# Point mutations in a minibinder against a DUF3775 domain-containing protein

The target was a DUF3775 domain-containing protein from Hyphomicrobiales.

Target sequence: MLTLDPGKVCRIVARARALDTGRPENFPEDRARRELLEIIRTLNEREQVELVALCWVGRRTYAPEEWEEALSEARAAHSERTAEYLAGLPLLADCLEGGLARFGQGCSGFEDGNL

Starting binder sequence: MSYEEKLRELARRIARFLEEHPDPERERYREEVLAAAASGDLVRFMEAFYRYAQAHDADPGDVTPAAIEARALFKLADRYAYRLLIERAERQ

Backbone model:
């Protein structure tokens, strides 16, 4: 089952949404992506693998019932570059929130206006 | 075979699958995947495919041959895209 702390996922969602929302012109996209990368890199290997699998479940290419299959595939490909994969995904925030929802979780009520 | 070549071949396979399997409820998504595959632009293809997959909502309880093939193809797309990014990052 999903063991990743939903609060950690929601912090990543908040940073990923900053990339998606058309931030002010004086906020460079590469800085926002570096901040997202930094947050993801604070996670250990298991947590990063779970994020990848959660993205795939949220994207609906894997059903929640196929969670162990998604984990196995994400673990098999995991490397020091997993954070780069995640930070470069289109619609990352939507996929992670959608994945949480498929496990009965959500980002409502998490701190700092980051949802 | 590189993951870029694998993903290009998979895009052609997905396009053939979608041509053979009309999807009236998601026709505009299906049509964009077909157009993106024909363009040869893998970024466009993956973006179109991601939108189609989200609208499709895989059902592991659907055991028709078409549904089984769709799930297998769609999972491969996510896996190949992941491996391709790793492959490119290792290069530079």
């Amino acid at each position: 089952m999903l063991t990743l702390d939903p609060g950690k996922v929601c912090r990543i969602v908040a940073r990923a949404r900053a990339l998606d929302t058309g931030r002010p012109e004086n906020f460079p996209e590469d800085r926002a992506r570096r901040e997202l990368l930094e947050i993801i890199r604070t996670l250990n290997e298991r947590e990063q693998v779970e994020l990848v699998a959660l993205c795939w479940v949220g994207r609906r290419t894997y059903a929640p019932e196929e969670w162990e299959e998604a984990l196995s595939e994400a673990r098999a490909a995991h490397s020091e570059r997993t954070a780069e994969y995640l930070a470069g995904l289109p619609l990352l925030a939507d996929c992670l929130e959608g994945g949480l929802a498929r496990f009965g979780q959500g980002c409502s009520g998490f701190e700092d206006g980051n949802l | 075979m590189s993951y870029e070549e694998k993903l290009r071949e998979l895009a052609r396979r997905i396009a053939r699958f979608l041509e053979e399997h009309p999807d009236p409820e998601r026709e505009r998504y299906r049509e964009e995947v077909l157009a993106a595959a024909a363009s040869g632009d893998l970024v466009r293809f993956m973006e179109a495919f991601y939108r189609y997959a989200q609208a499709h909502d895989a059902d592991p309880g659907d055991v028709t041959p078409a549904a089984i093939e769709a799930r297998a193809l769609f999972k491969l797309a996510d896996r190949y895209a992941y491996r391709l990014l790793i492959e490119r990052a290792e290069r530079q």

All structures and binding outcomes described here came from computation rather than experiment.

## 1. Tyr82Asp

Binder Tyr82, on helix 4, lay against target Val52, Trp56, Ala74, Ala77, Thr82 and Tyr85, and hydrogen-bonded to Thr82. Tyr82Asp seemed to hurt predicted binding relative to the starting design, which remained the reference. In a shifted pose, Asp82 formed a salt bridge with target Arg59 and hydrogen bonds to Trp56 and Tyr85. In this background, these apparently did not repay the lost aromatic packing.

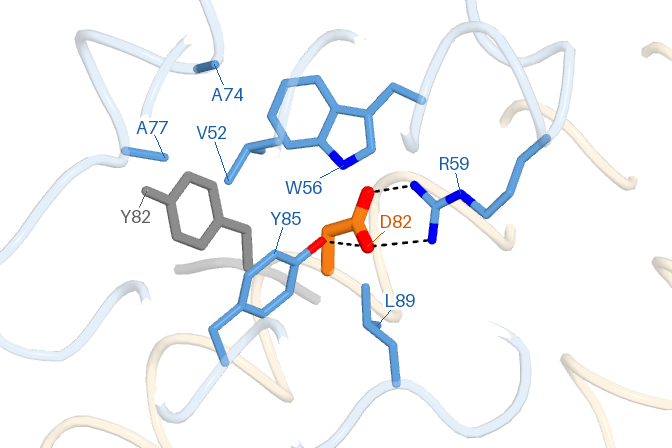
Tyr82Asp, with the old side chain gray, the new one orange, and target residues including Trp56, Arg59 and Tyr85 blue. Here and below, any dashes link polar atoms that lie close in one sampled model; the text follows the consensus of the predictions, so the two can differ.

## 2. Arg83Val

Binder Arg83, on helix 4, rested against target Ala77. Following Arg83Val, the complex showed impaired predicted binding. Valine made no lasting target contact, and binder Phe49, Asp78 and Arg79 also lost packing. A short, branched side chain probably could not span the gap.

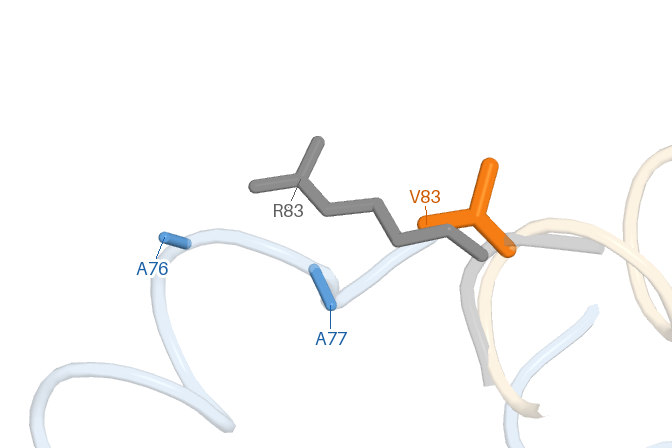
Arg83Val with target Ala76 and Ala77.

## 3. Pro60Leu

Binder Pro60, in a loop, touched target Ala63. With Pro60Leu, predicted affinity was diminished versus the reference. Leucine still reached Ala63, and binder Arg71 gained a salt bridge to target Glu66, but binder Gln54, Arg79 and Tyr82 lost some packing. Proline's rigidity may have helped to position the neighboring helices.

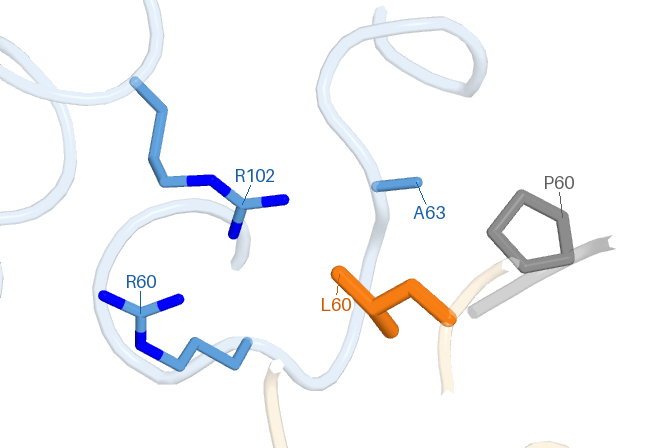
Pro60Leu near target Arg60, Ala63 and Arg102, with the old binder superposed on the new pose.

## 4. Phe74Ile

Binder Phe74, on helix 4, only grazed target Thr61. Where Phe74Ile was made, predicted affinity fell steeply. The variant could not be placed reliably on the target. So marginal a contact did not explain the loss, although the ring may have supported the binder's own structure.

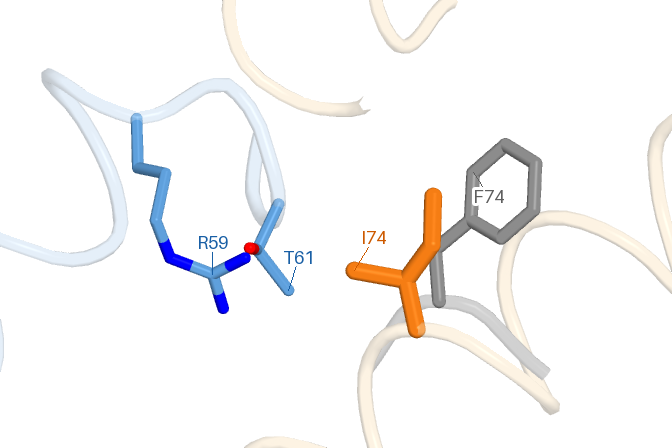
Phe74Ile with target Arg59 and Thr61.

## 5. Ile86Tyr

Binder Ile86, on helix 4, contacted target Arg81. The Ile86Tyr mutation seemed to weaken modelled binding. Tyrosine kept that contact and reached target Ser79, while binder Phe49 and Arg79 parted from target Thr61 and Trp56, respectively. Accommodating the ring possibly disturbed the fit elsewhere.

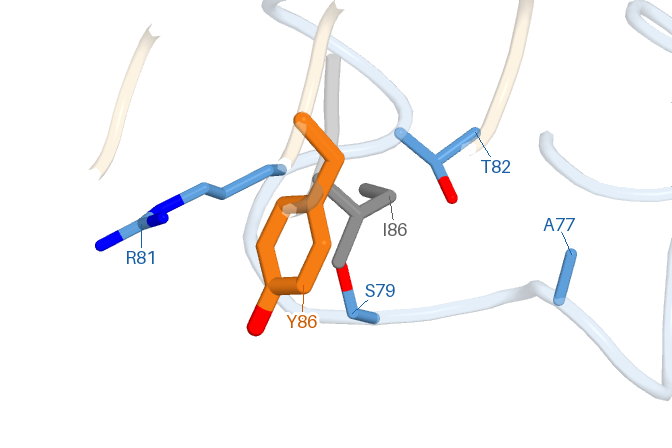
Ile86Tyr with target Ala77, Ser79, Arg81 and Thr82.

## 6. Asp78Tyr

Binder Asp78, on helix 4, sat against target Trp56, formed a salt bridge with Arg59 and hydrogen-bonded to Thr61. Following Asp78Tyr, computed binding was severely impaired. No dependable pose emerged, suggesting that this polar site had little room for a bulky ring.

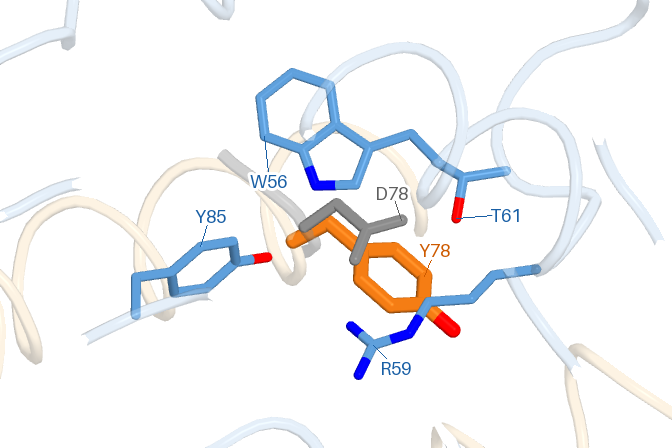
Asp78Tyr with target Trp56, Arg59, Thr61 and Tyr85.

## 7. Arg83Lys

This step replaced binder Arg83, beside target Ala77, with another basic residue. Arg83Lys left predicted affinity about level with the reference, which was kept. Lysine maintained the Ala77 contact amid some rearrangement elsewhere. Compared with valine, it probably offered enough length, flexibility or positive charge to stand in for arginine.

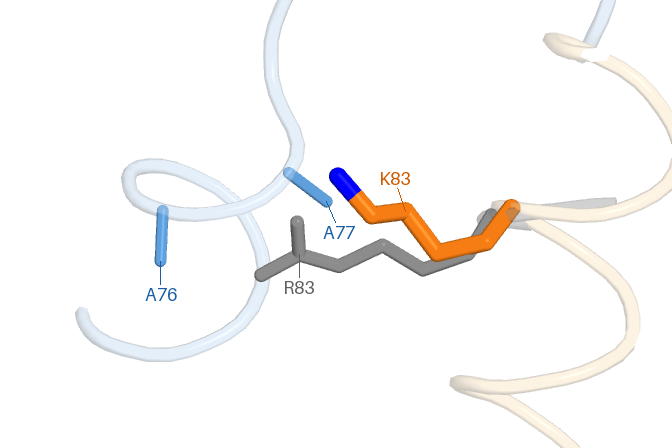
Arg83Lys with target Ala76 and Ala77.

## 8. Leu34Lys

Binder Leu34, on helix 2, had no persistent contact with the target. Where Leu34Lys was made, predicted affinity was essentially preserved, and the mutation was not carried forward. Lysine likewise stayed clear of the target, which probably explained the tolerance.

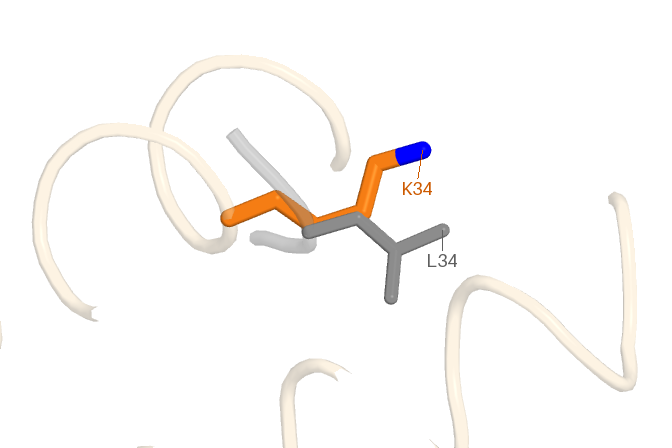
Leu34Lys, with no target residue near enough to be drawn.

## 9. Tyr50Trp

Binder Tyr50, on helix 3, packed against target Arg59 and Pro90. Tyr50Trp seemed to help predicted binding greatly, and this variant became the reference. Tryptophan kept those partners and added target Leu89, although binder Gln54 and Arg79 lost some packing. The broader indole probably covered the nonpolar Leu89–Pro90 loop more fully while still lying against the arginine.

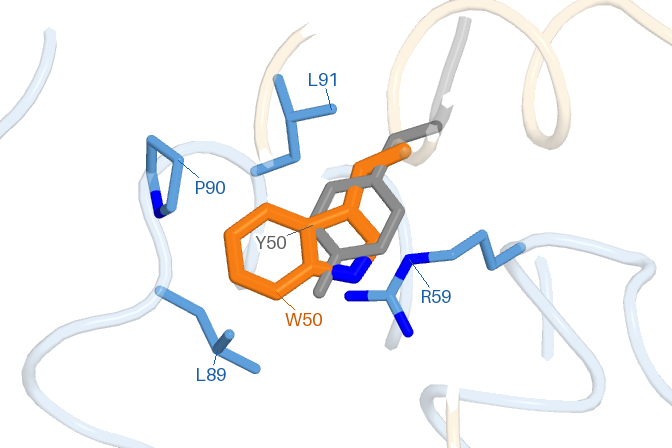
Tyr50Trp with target Arg59, Leu89, Pro90 and Leu91.

## 10. Ala53Leu

In the new reference, binder Ala53 on helix 3 touched target Arg59. Following Ala53Leu, the complex showed much poorer predicted binding. Leucine touched the same residue, so the contacts offered no explanation. Crowding near Arg59, about a helical turn from binder Trp50, was one possibility.

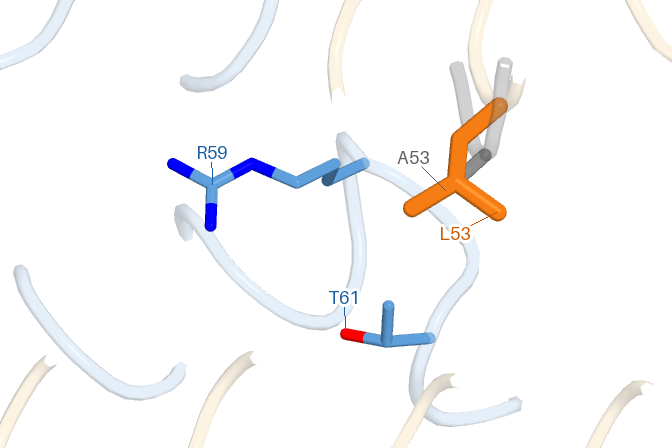
Ala53Leu with target Arg59 and Thr61.

## 11. Arg83Trp

Binder Arg83 still rested on target Ala77. With Arg83Trp, expected affinity dropped far below that of the reference. Tryptophan retained the contact and others appeared elsewhere, leaving the drop unexplained by contacts alone. Together with valine and lysine, it suggested a preference for a flexible, positively charged side chain.

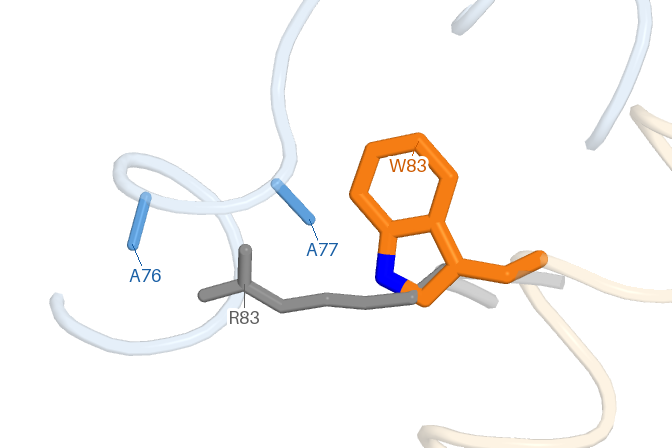
Arg83Trp with target Ala76 and Ala77.

## 12. Asp78Tyr with Trp50

Binder Asp78 still engaged target Trp56, Arg59 and Thr61. Where Asp78Tyr was made in the Trp50 background, predicted affinity again fell sharply. Once more the binder found no credible placement, consistent with tyrosine being too large for this site.

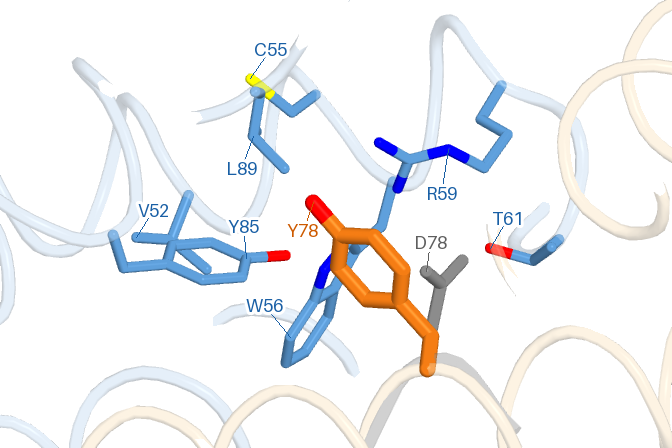
Asp78Tyr superposed on the earlier design's pose, with target residues including Trp56, Arg59, Thr61 and Tyr85.

## 13. Tyr82Glu

Binder Tyr82 retained its original contacts, including target Trp56, Thr82 and Tyr85. The Tyr82Glu mutation seemed to hurt computed binding badly. The binder adopted a different pose, in which Glu82 had no stable target partner. A long acidic side chain was presumably a poor match for the largely nonpolar surface that the ring had covered.

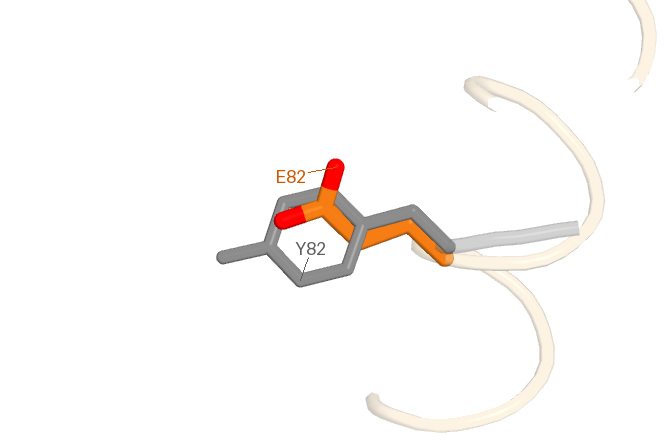
Tyr82Glu, with the old binder superposed on the new pose and no target residue near enough to be drawn.

## 14. Tyr82Trp

This step enlarged the ring of binder Tyr82 and removed its hydroxyl, at a position hydrogen-bonded to target Thr82. Following Tyr82Trp, the complex showed greatly impaired predicted binding. Tryptophan kept most of the packing but lost that bond and the contact with target Ala74. Shape and hydrogen bonding therefore appeared to matter more here than aromatic area.

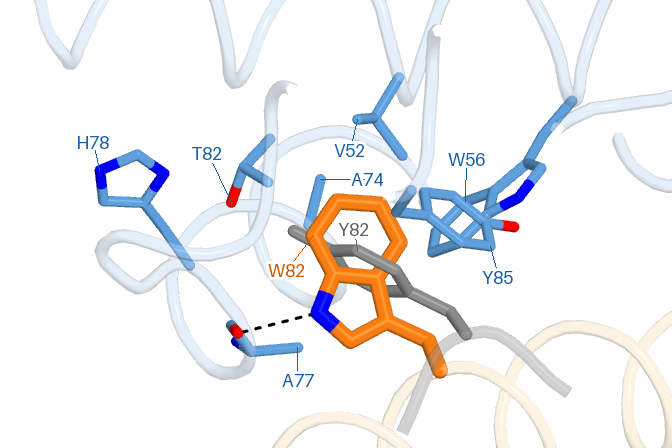
Tyr82Trp with target residues including Val52, Trp56, Ala74, Thr82 and Tyr85.

## 15. Gln54Asp

Binder Gln54, on helix 3, shared a backbone-to-backbone hydrogen bond with target Arg59. With Gln54Asp, modelled affinity was diminished versus the reference. Aspartate instead formed a salt bridge with target Arg60. The ion pair may not have offset the lost backbone bond or aspartate's weaker tendency to form a helix.

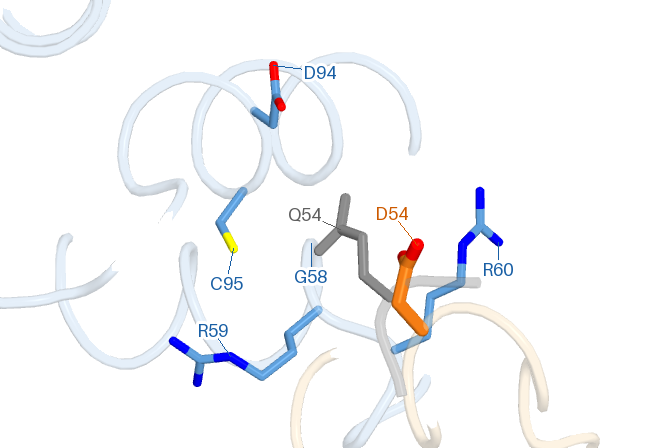
Gln54Asp with target Gly58, Arg59, Arg60, Asp94 and Cys95.

## 16. Phe74Gln

In this reference, binder Phe74 leaned on target Thr61. Where Phe74Gln was made, predicted affinity dropped markedly. Glutamine hydrogen-bonded to the backbone of target Arg60, while binder Tyr82 lost touch with target Val52. Since neither nonpolar isoleucine nor polar glutamine could substitute, the phenyl ring's shape was probably important.

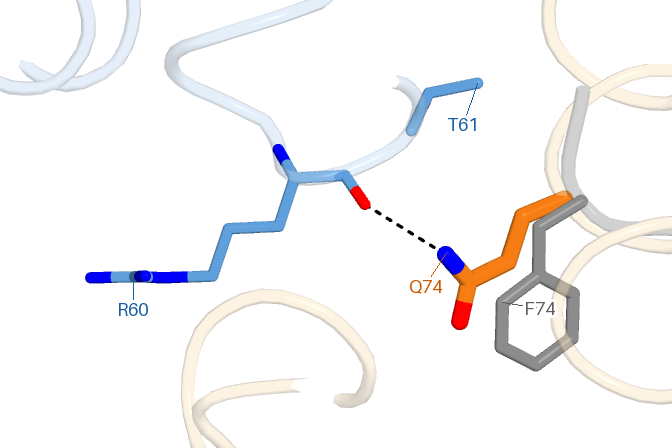
Phe74Gln with target Arg60 and Thr61.

## 17. Tyr82Asp with Trp50

The mutation from step 1 was repeated with Trp50 present, again removing binder Tyr82 from its site among target Val52, Trp56, Thr82 and Tyr85. This time Tyr82Asp seemed to help predicted binding, and the double mutant became the reference.

Asp82 formed a salt bridge with target Arg59 and a hydrogen bond to Tyr85. The pose shifted, bringing binder Met46 onto target Pro90 and binder Glu47 onto Pro90 and Leu91. Binder Trp50 left target Leu89, and binder Lys75 left target Tyr62 and Glu66. Trp50 was the only sequence difference from the step 1 variant, so the indole may have made a shifted pose favorable by seating helix 3 better on the Pro90 loop. Glutamate's extra length presumably did not suit that arrangement.

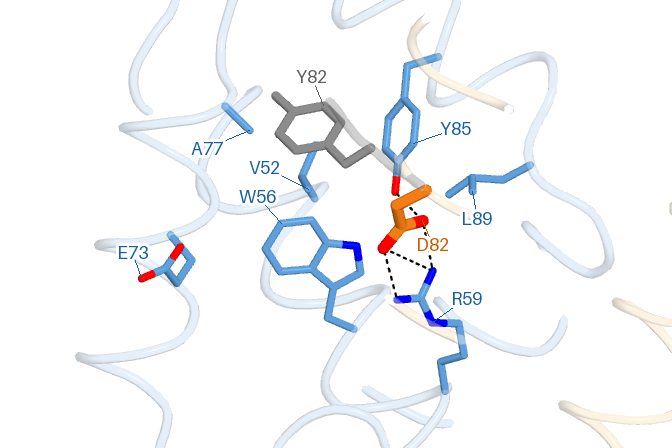
Tyr82Asp with target residues including Trp56, Arg59, Tyr85 and Leu89.

## 18. Trp50Phe

Binder Trp50 now lay against target Arg59 and Pro90. Following Trp50Phe, the complex showed far weaker predicted binding. Phenylalanine kept the same partners and polar contacts formed elsewhere, but binder Met46 separated from Pro90. Tryptophan had thus outperformed both smaller aromatic residues, probably through its larger packing surface.

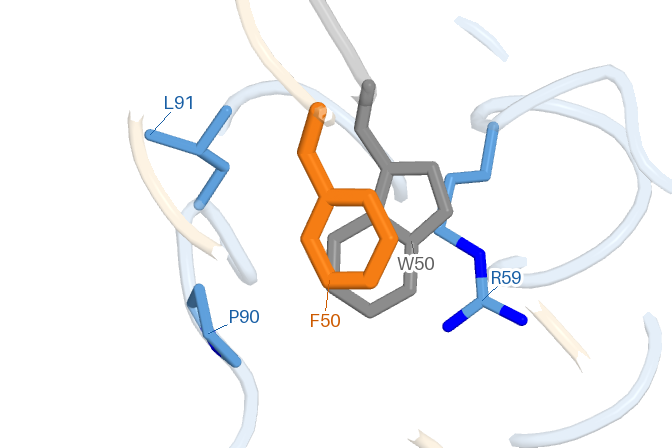
Trp50Phe with target Arg59, Pro90 and Leu91.

## 19. Asp78Asn

In the shifted pose, binder Asp78 touched and hydrogen-bonded to target Thr61 but no longer paired with Arg59. With Asp78Asn, predicted affinity was roughly retained, and the reference stood. Asparagine made the same contacts, suggesting that size and hydrogen bonding mattered more than charge once binder Asp82 supplied the salt bridge.

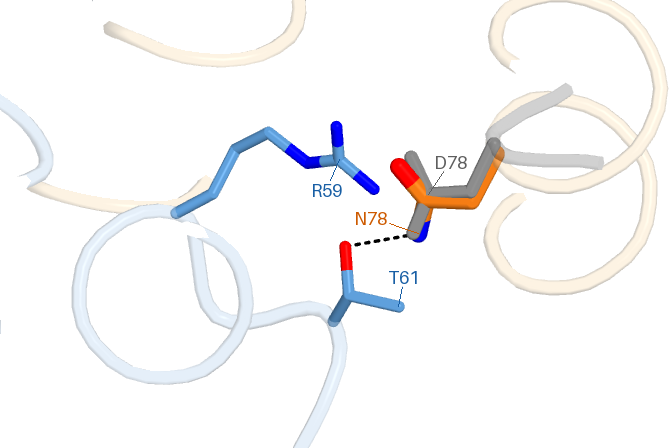
Asp78Asn with target Arg59 and Thr61.

## Final design and preferences of the target

The best design carried Tyr50Trp and Tyr82Asp. It had a confidently modelled interface and was predicted to bind far better than the starting design.

Final binder sequence: MSYEEKLRELARRIARFLEEHPDPERERYREEVLAAAASGDLVRFMEAFWRYAQAHDADPGDVTPAAIEARALFKLADRYADRLLIERAERQ

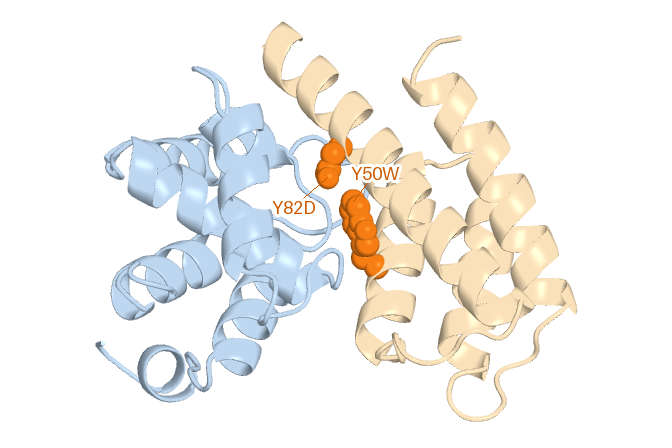
The final complex, with the target pale blue, the binder pale orange, and the Tyr50Trp and Tyr82Asp side chains as orange spheres.

The predictions favored a binder whose helices 3 and 4 engaged target Arg59, Tyr85 and the Pro90–Leu91 loop. On helix 3, position 50 called for tryptophan against target Arg59 and Pro90, with binder Met46, Glu47 and Arg51 extending coverage of the loop. On helix 4, aspartate at position 82 linked target Arg59 and Tyr85, but it surpassed tyrosine only when Trp50 was present. Binder position 78 suited a small hydrogen-bonding residue, aspartate or, in the final background, asparagine, facing target Thr61. Binder Leu85, Ile86 and Ala89 packed around target Tyr85, and binder Asp57 paired with target Arg60.

The predictions also favored keeping the binder's small Ala53, neutral Gln54, rigid Pro60 and aromatic Phe74, with arginine or lysine at position 83. They disfavored leucine at 53, tyrosine at 78 or 86, tryptophan at 82 or 83, glutamate at 82 and smaller rings at 50. Added contacts alone did not ensure better predicted binding, and the value of a mutation could reverse after another part of the interface had changed.